The target is an NAD(P)-binding domain-containing protein from Actinomycetes, possibly just one domain of the full protein. The site of interest spans strands, loops and parts of helices, and mixes charged and nonpolar side chains.

Target sequence: MRIGILGTGTLAAALGEGWARTGHDVVIGGRSRERAENLARRLGHGALAATPRETVTGRDAVLLAVAWDGVAEMLALAGGSDGALAGT

The binder is a 118-residue nanobody, starting from this sequence: EVQLVESGGGLVQPGGSLRLSCTASGMITDIIRMGWYRQAPGNQRELAATILGKTVPVYADSVKGRFTISRDKNTVYLQMNSLKPEDTAVYYCHLRRRNILGPIVDYWGQGTQVTVSS

Predicted structure:
């Protein structure tokens, strides 16, 4: 399954590792490109860091792994207001 | 069996340009990603640029604005402009696809040397 993860915290790491290890294609996006790249490197198994918009594009499923007070900002960065999340 | 055929590497001065190409031979369906990784001496292989699916380019921060990736069917191109000595590496074509009868599979080219030196 093609999975996008928005967020780079503990939940993103825990679920991302399991999904990458079991053969899913994992893409990680967050507000900090550096944190997303560090997480993708830690996950291994071909996990990829990208921008939030890239992370949600063409995915079978998207996980929001951010604290509640960051949800609106993350959705804006992922392009939720312009329909980039359509089909997820 | 999928084979990746790479071309376009070489020696160039700082500020110069090179264009890499890679063609995947065979019948290829369900491509998840196709693009380029690079490995400098003493370093781990790292992403340079890839295309997710058919149309979504993703770049490493170190090459954004200087490299442009494009894809036409089973061929991916990497236009590398404003090359710097730190771009010196072996560039590997990479294809990730869903195998019809099995798990997600990665294919790698043999690598092409890019050297940026004055």
């Amino acid at each position: 399954m093609r999975i996008g993860i928005l967020g780079t915290g503990t939940l993103a790491a825990a679920l991302g590792e399991g999904w990458a290890r079991t053969g899913h294609d994992v893409v990680i996006g967050g507000r900090s490109r550096e944190r997303a790249e560090n997480l993708a490197r830690r996950l291994g198994h071909g996990a990829l860091a990208a921008t939030p918009r890239e992370t949600v594009t063409g995915r079978d499923a998207v996980l929001l792994a951010v604290a509640w007070d960051g949800v609106a900002e993350m959705l804006a960065l992922a392009g939720g207001s312009d329909g980039a999340l359509a089909g997820t | 069996e999928v084979q990746l055929v790479e071309s376009g590497g070489g020696l160039v001065q700082p500020g110069g340009s090179l264009r890499l190409s890679c063609t995947a031979s065979g019948m290829i369906t369900d491509i998840i990603r196709m693009g380029w990784y690079r490995q400098a001496p003493g370093n781990q292989r790292e992403l340079a640029a890839t295309i997710l699916g058919k149309t979504v380019p993703v770049y490493a921060d170190s090459v954004k604005g200087r490299f442009t990736i494009s894809r036409d069917k089973n061929t991916v191109y990497l236009q590398m402009n404003s090359l710097k000595p730190e771009d010196t590496a072996v560039y590997y074509c990479h294809l990730r696809r869903r195998n019809i009868l099995g798990p997600i599979v990665d294919y790698w080219g043999q690598g092409t040397q890019v050297t940026v030196s004055s």

All structures and outcomes here are computational predictions, untested by experiment. Residues are numbered sequentially along each chain, not by an antibody scheme, and mutations are always in the binder. The starting design, which has no reliable modelled position on the target, is our initial best design so far.

Q: Briefly, what do R33S in CDR1 and T50R, L52N and V58A in CDR2 do to predicted binding?

A: They impair it. A positive charge moves and two hydrophobic side chains become polar or smaller, but neither version docks convincingly, so contacts cannot explain the loss.

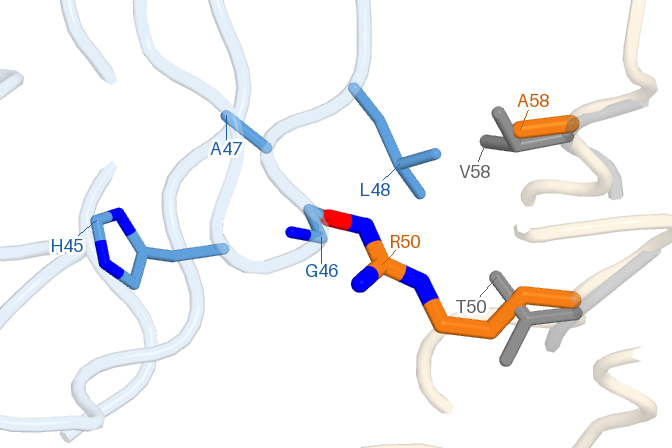
T50R and V58A with target H45, G46 and L48, the old binder overlaid on the new pose, showing old side chains in gray, new ones in orange and target residues in blue. The close-ups each come from a single predicted structure, whose polar contacts are dashed; the text counts only contacts that most of the models share.

Q: Do T50D, V56Y and V58L in CDR2, with R96A in CDR3, improve predicted binding, or are they a liability?

A: They are a liability. The binder becomes more negative and its CDR2 bulkier, and its placement stays uncertain. No single mutation can be blamed.

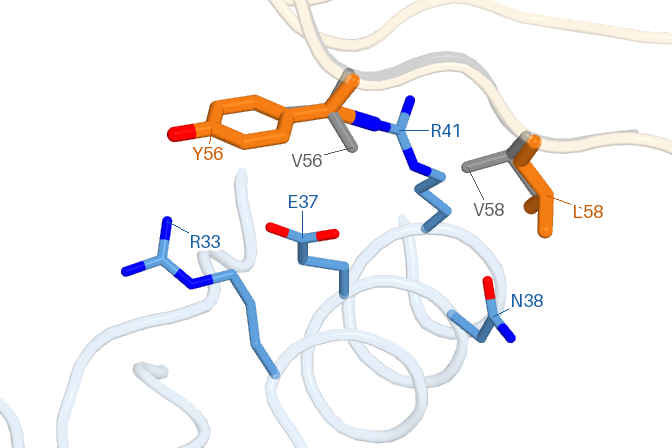
V58L and V56Y with target R33, E37, N38 and R41.

Q: Would R33K, L52Q and Y59L leave the binder binding any differently from the best design so far?

A: Yes, more weakly, by prediction. Lysine keeps the CDR1 charge while CDR2 gains an amide and loses an aromatic ring, but there is no dependable interface to interpret.

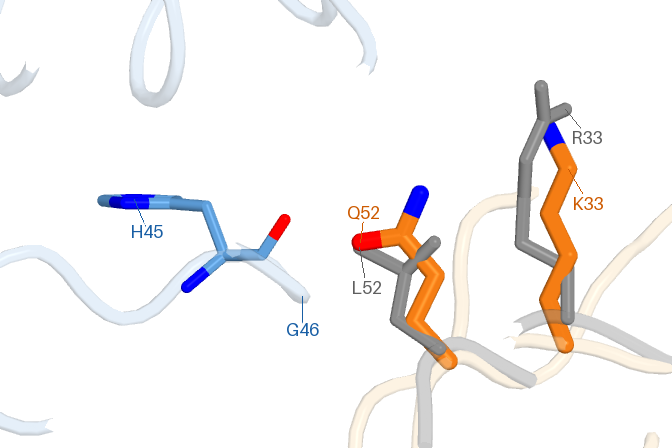
R33K and L52Q with target H45 and G46.

Q: In short, how do I32R, R96S and I104Q affect modelled binding?

A: They impair it. Isoleucines in CDR1 and CDR3 turn polar and a CDR3 arginine goes, with the docking still unresolved.

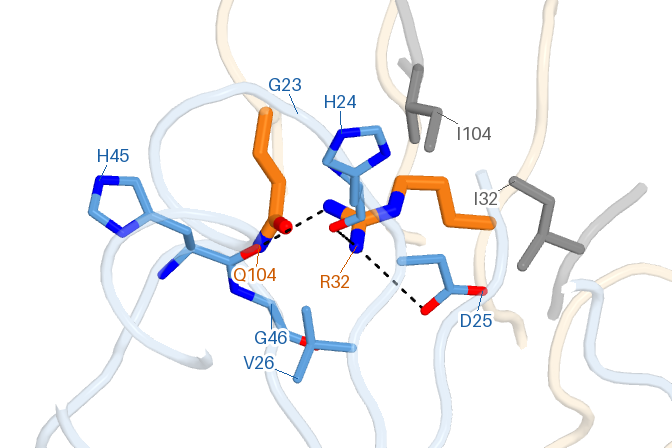
I32R and I104Q with target G23, H24, D25 and H45.

Q: Is G102R, in CDR3, an improvement or a liability for predicted binding?

A: Neither; it is neutral. The new arginine finds no lasting partner on the target, which may be why its charge adds nothing. We keep the starting design.

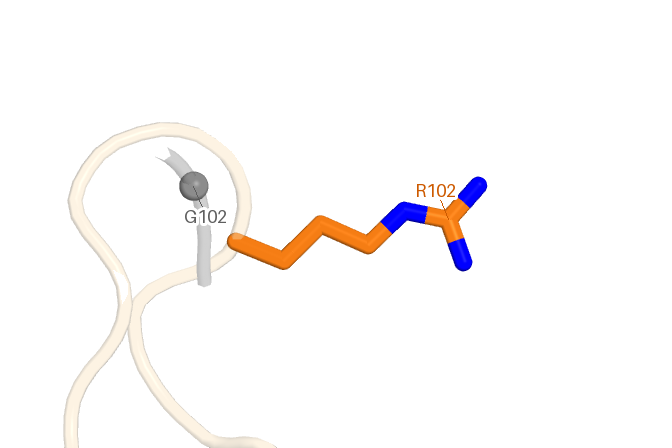
G102R, with no target residue near enough to draw.

Q: Would I32G, R33K, V58W and Y59D change how the binder is expected to bind?

A: Yes, it is predicted to bind more weakly. Neighboring pairs in CDR1 and CDR2 are reshaped, yet no trustworthy pose emerges to show why.

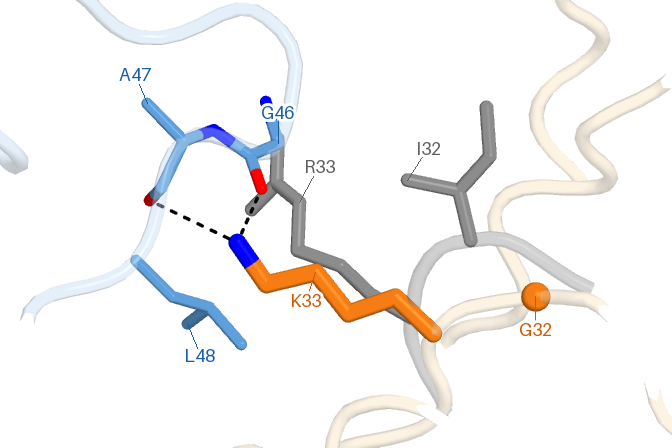
R33K and I32G with target G46, A47 and L48.

Q: Briefly, what do L52E, V58A and I104V mean for computed binding?

A: They impair it. All three remove hydrophobic surface from CDR2 or CDR3, though without a settled pose that is only a possible cause.

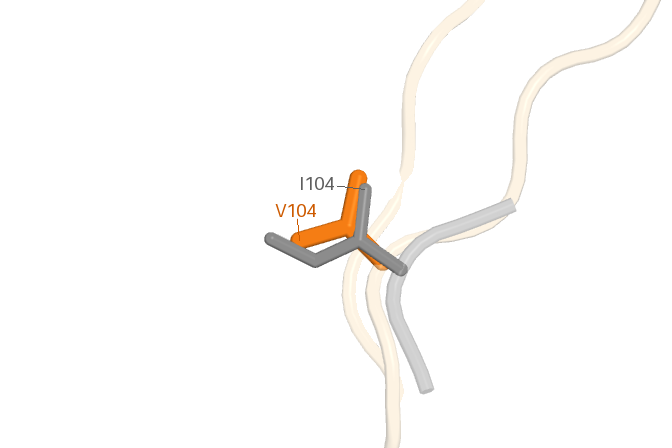
I104V, with no target residue within drawing range.

Q: Does R96P help predicted binding, or is it a liability?

A: It is a liability. Proline removes a charge and restricts the backbone near the base of CDR3. Either could matter, and the uncertain docking cannot separate them.

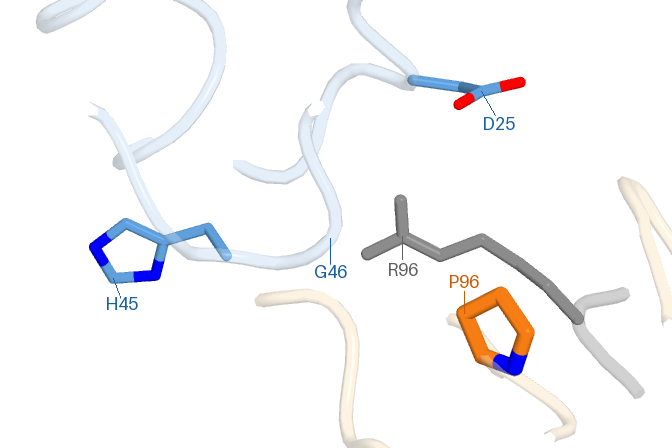
R96P with target D25, H45 and G46.

Q: Would I32F, P57N, V58K and I104G make any difference to modelled binding?

A: Yes, they weaken it. CDR1 gains a ring, CDR2 becomes more polar and CDR3 loses a side chain, but no credible contacts account for the result. The starting design remains the best design so far.

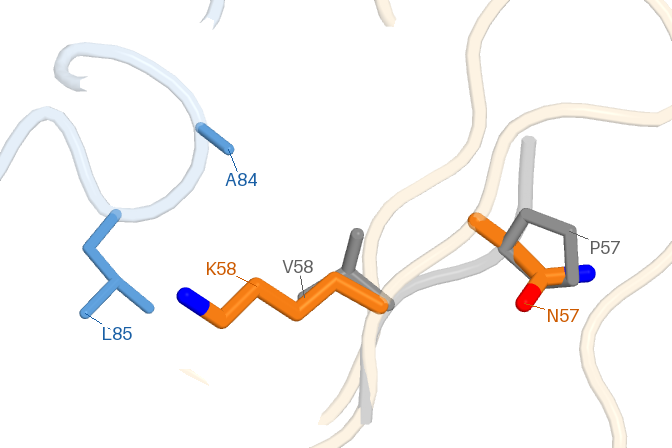
V58K and P57N with target A84 and L85.

Q: In short, what do G53D and P57K in CDR2, with P103R in CDR3, do to predicted binding?

A: They improve it greatly, and the binder now takes a defined position. Its D53 forms salt bridges with target R2, on a strand, and target R59, in a loop. Binder K57 only grazes target E54, and binder R103 holds no consistent contact.

An acid suits a pair of arginines, so G53D is the most visible explanation. Replacing two prolines may also let the loops settle differently, however, and the mutations are not tested separately. All three carry forward in the new best design so far.

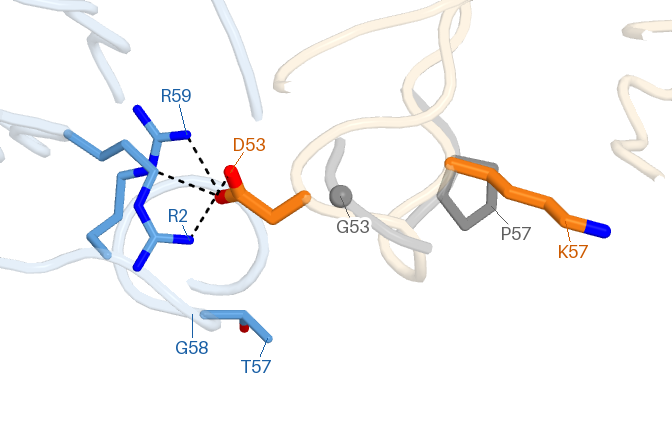
G53D and P57K with target R2, T57, G58 and R59.

Q: Do R33K, L52T and D53Y improve predicted binding, or are they a liability?

A: They are a severe liability, and the defined pose is lost. Beforehand, binder R33 pairs with target D25, hydrogen bonds to the backbone of target V26 and G46, and rests against target L48. Binder L52 lies against target V27, L48 and R59.

Lysine has fewer hydrogen-bonding options than arginine, threonine offers less hydrophobic surface than leucine, and tyrosine cannot replace the salt bridges of binder D53. Any of these could contribute.

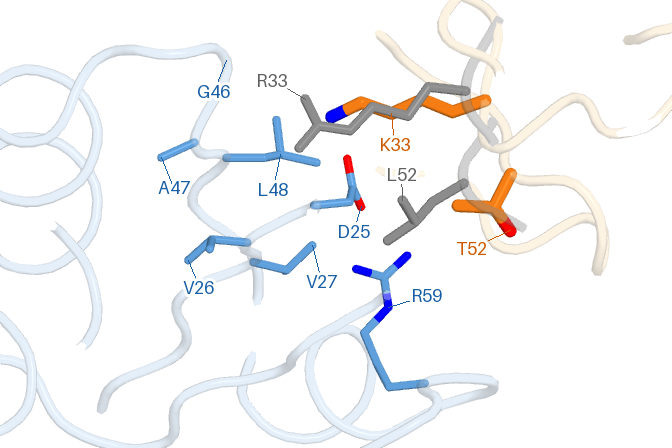
R33K and L52T on the earlier design's pose, with target D25, V27, G46 and L48.

Q: Would L52V, D53K, V56N and I104V leave the binder binding differently from the best design so far?

A: Yes, far more weakly in the prediction, with no reliable pose. D53K puts a positive charge where an acid met target R2 and R59, which plausibly causes repulsion. But L52V also shortens a packing residue, V56N makes the side chain against target E54 and T57 polar, and I104V trims the one against target H24 and D25. The blame cannot be assigned to one.

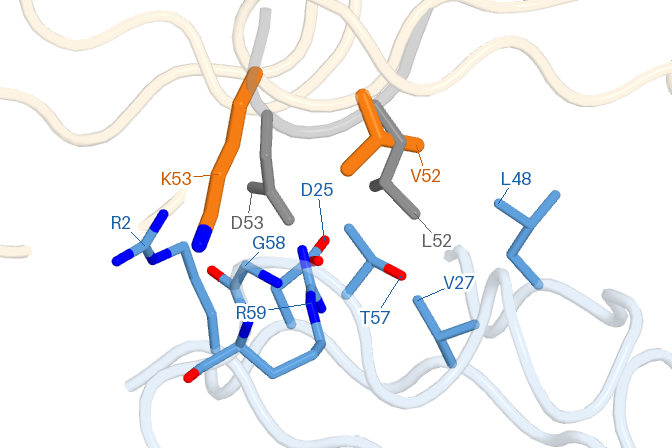
L52V and D53K on the earlier design's pose, with target R2, V27, L48 and R59.

Q: Briefly, how do I32L, G102R and I104V affect expected binding?

A: They have essentially no effect. Binder L32 keeps the isoleucine's contact with target D25 and also reaches target R2. Binder V104 leaves target H24 and D25 and just brushes target G23, while binder R102 has no stable partner. Binder L52 also slips off target R59. Gains and losses may cancel, and these mutations are set aside.

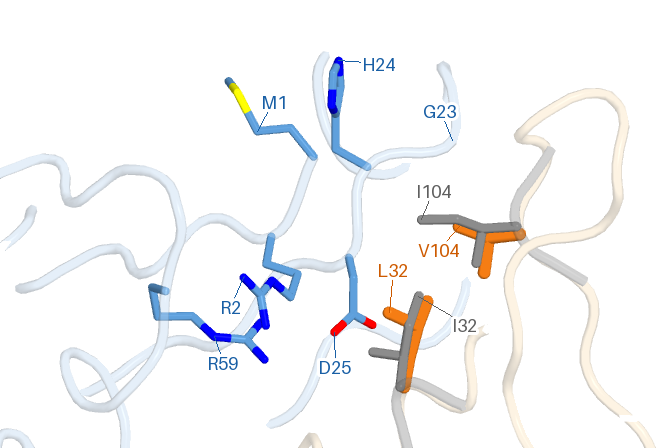
I32L and I104V with target R2, G23, H24 and D25.

Q: Are V56I, R98E, G102R and I104V an improvement or a liability for predicted binding?

A: They improve it. Binder I56 keeps the valine's contacts with target E54 and T57, and the main changes are in CDR3. Binder E98 hydrogen bonds to the backbone of target M1, which the arginine hardly reached, though it sits near the like-charged target D60. Binder R102 now forms a salt bridge with that D60 and a backbone-to-backbone hydrogen bond with target M1. Binder V104 makes a similar backbone bond with target G23 and nestles against target G23, H24 and D25.

Elsewhere, binder R103 bonds to the backbone of target T22 and touches target G23, and binder T50 meets target L48. Binder R33 loses its bond to target V26, binder L52 its contact with target R59, and binder V58 its contact with target A50.

G102R and I104V give no gain in the previous design, so context seems to matter. Perhaps R98E, by removing a nearby positive charge, lets CDR3 settle. All four join the best design so far.

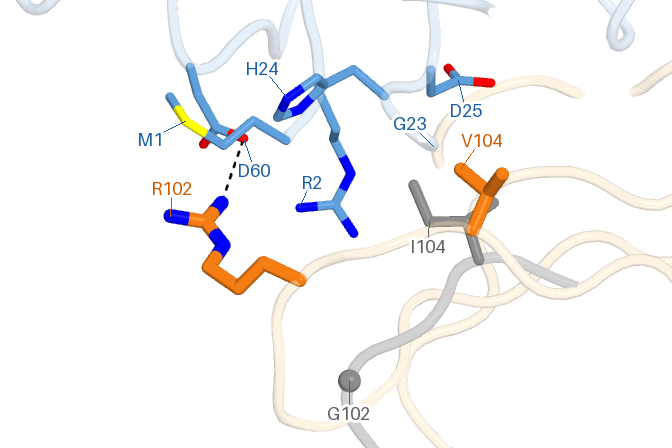
I104V and G102R with target M1, G23, H24, D25 and D60.

Q: Would R33M alone alter how the binder is predicted to bind?

A: Yes, it binds far more weakly in the model and loses its defined pose. The CDR1 arginine forms a salt bridge with target D25, hydrogen bonds to the backbone of target G46 and leans on target L48. Methionine is long enough to pack but has neither the charge nor the hydrogen-bond donors, which suggests that those polar interactions anchor the binder. The arginine stays.

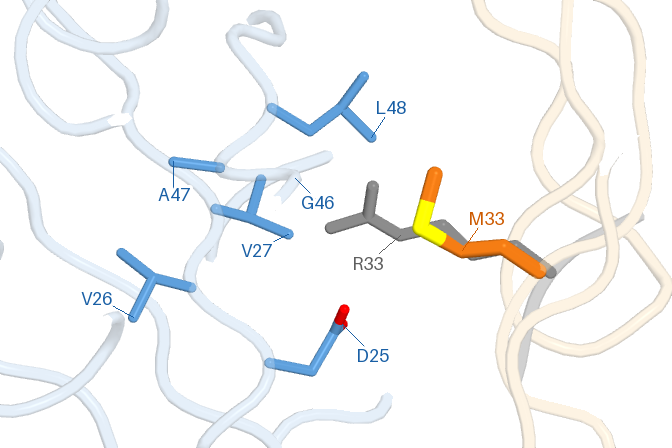
R33M on the earlier design's pose, with target D25, G46 and L48.

Q: In short, what does V58L do to predicted binding?

A: It improves it. The CDR2 valine touches target L48, whereas leucine reaches both target L48 and A50, probably covering this nonpolar loop surface better. Framework residue D61 of the binder also gains a salt bridge with the target's own R33, while binder T50 loses contact with target L48.

V58L appeared earlier in a losing combination, on an undocked binder. Here it is tested alone, and it enters the best design so far.

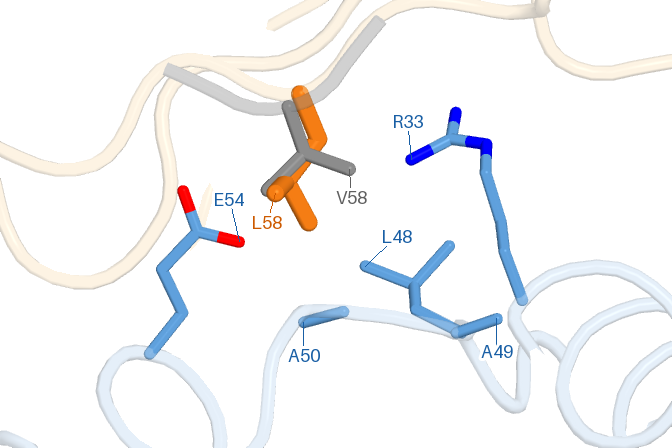
V58L with target R33, L48, A49, A50 and E54.

Q: Does I32L improve modelled binding, or is it a liability?

A: Neither; it is neutral. The CDR1 leucine again adds target R2 to the existing contact with target D25. Binder L52 gains contact with target V27, but binder V104 loses target H24. This looks like an even trade, and the isoleucine is kept.

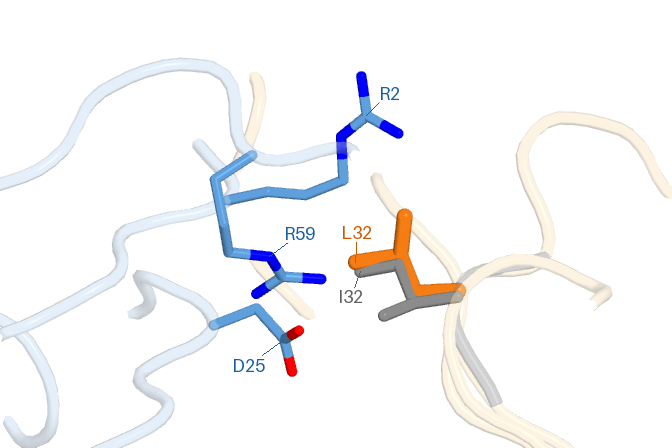
I32L with target R2, D25 and R59.

The best design overall carries G53D, V56I, P57K, V58L, R98E, G102R, P103R and I104V. It is predicted to bind far better than the start, although its modelled interface is only moderately confident.

Final sequence: EVQLVESGGGLVQPGGSLRLSCTASGMITDIIRMGWYRQAPGNQRELAATILDKTIKLYADSVKGRFTISRDKNTVYLQMNSLKPEDTAVYYCHLRRENILRRVVDYWGQGTQVTVSS

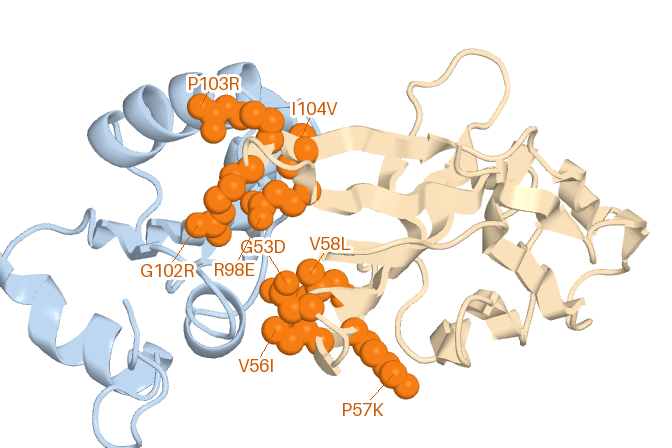
The final complex, with the target in pale blue, the binder in pale orange and side chains that differ from the start as orange spheres.

For this target, the predictions favor complementary charges supported by hydrophobic packing and backbone hydrogen bonds. Target D25 is met by arginines at binder positions 33 and 96, which also bond to the backbone of target G46 and H45, respectively. Target R2 and R59 suit an aspartate at binder position 53. Target D60 pairs with binder R102, and target R33 with binder D61.

For packing, the predictions favor leucine over valine at binder position 58, against target L48 and A50. Isoleucine or valine fits at binder position 56, and isoleucine or leucine at 32. In CDR3, binder E98, R102, R103 and V104 bond to the backbone of target M1, T22 and G23, an arrangement supported only as a group.

The clearest thing to avoid is swapping binder R33 for an uncharged residue such as methionine. Proline at binder position 96 is also disfavored. So are changes that remove the acid at 53 while altering the leucine at 52, although those effects are never separated. Like charges remain close between binder E98 and target D60, binder R102 and target R2, binder D61 and target E37, and binder K64 and target R33, so adding more of the same charge there seems unpromising.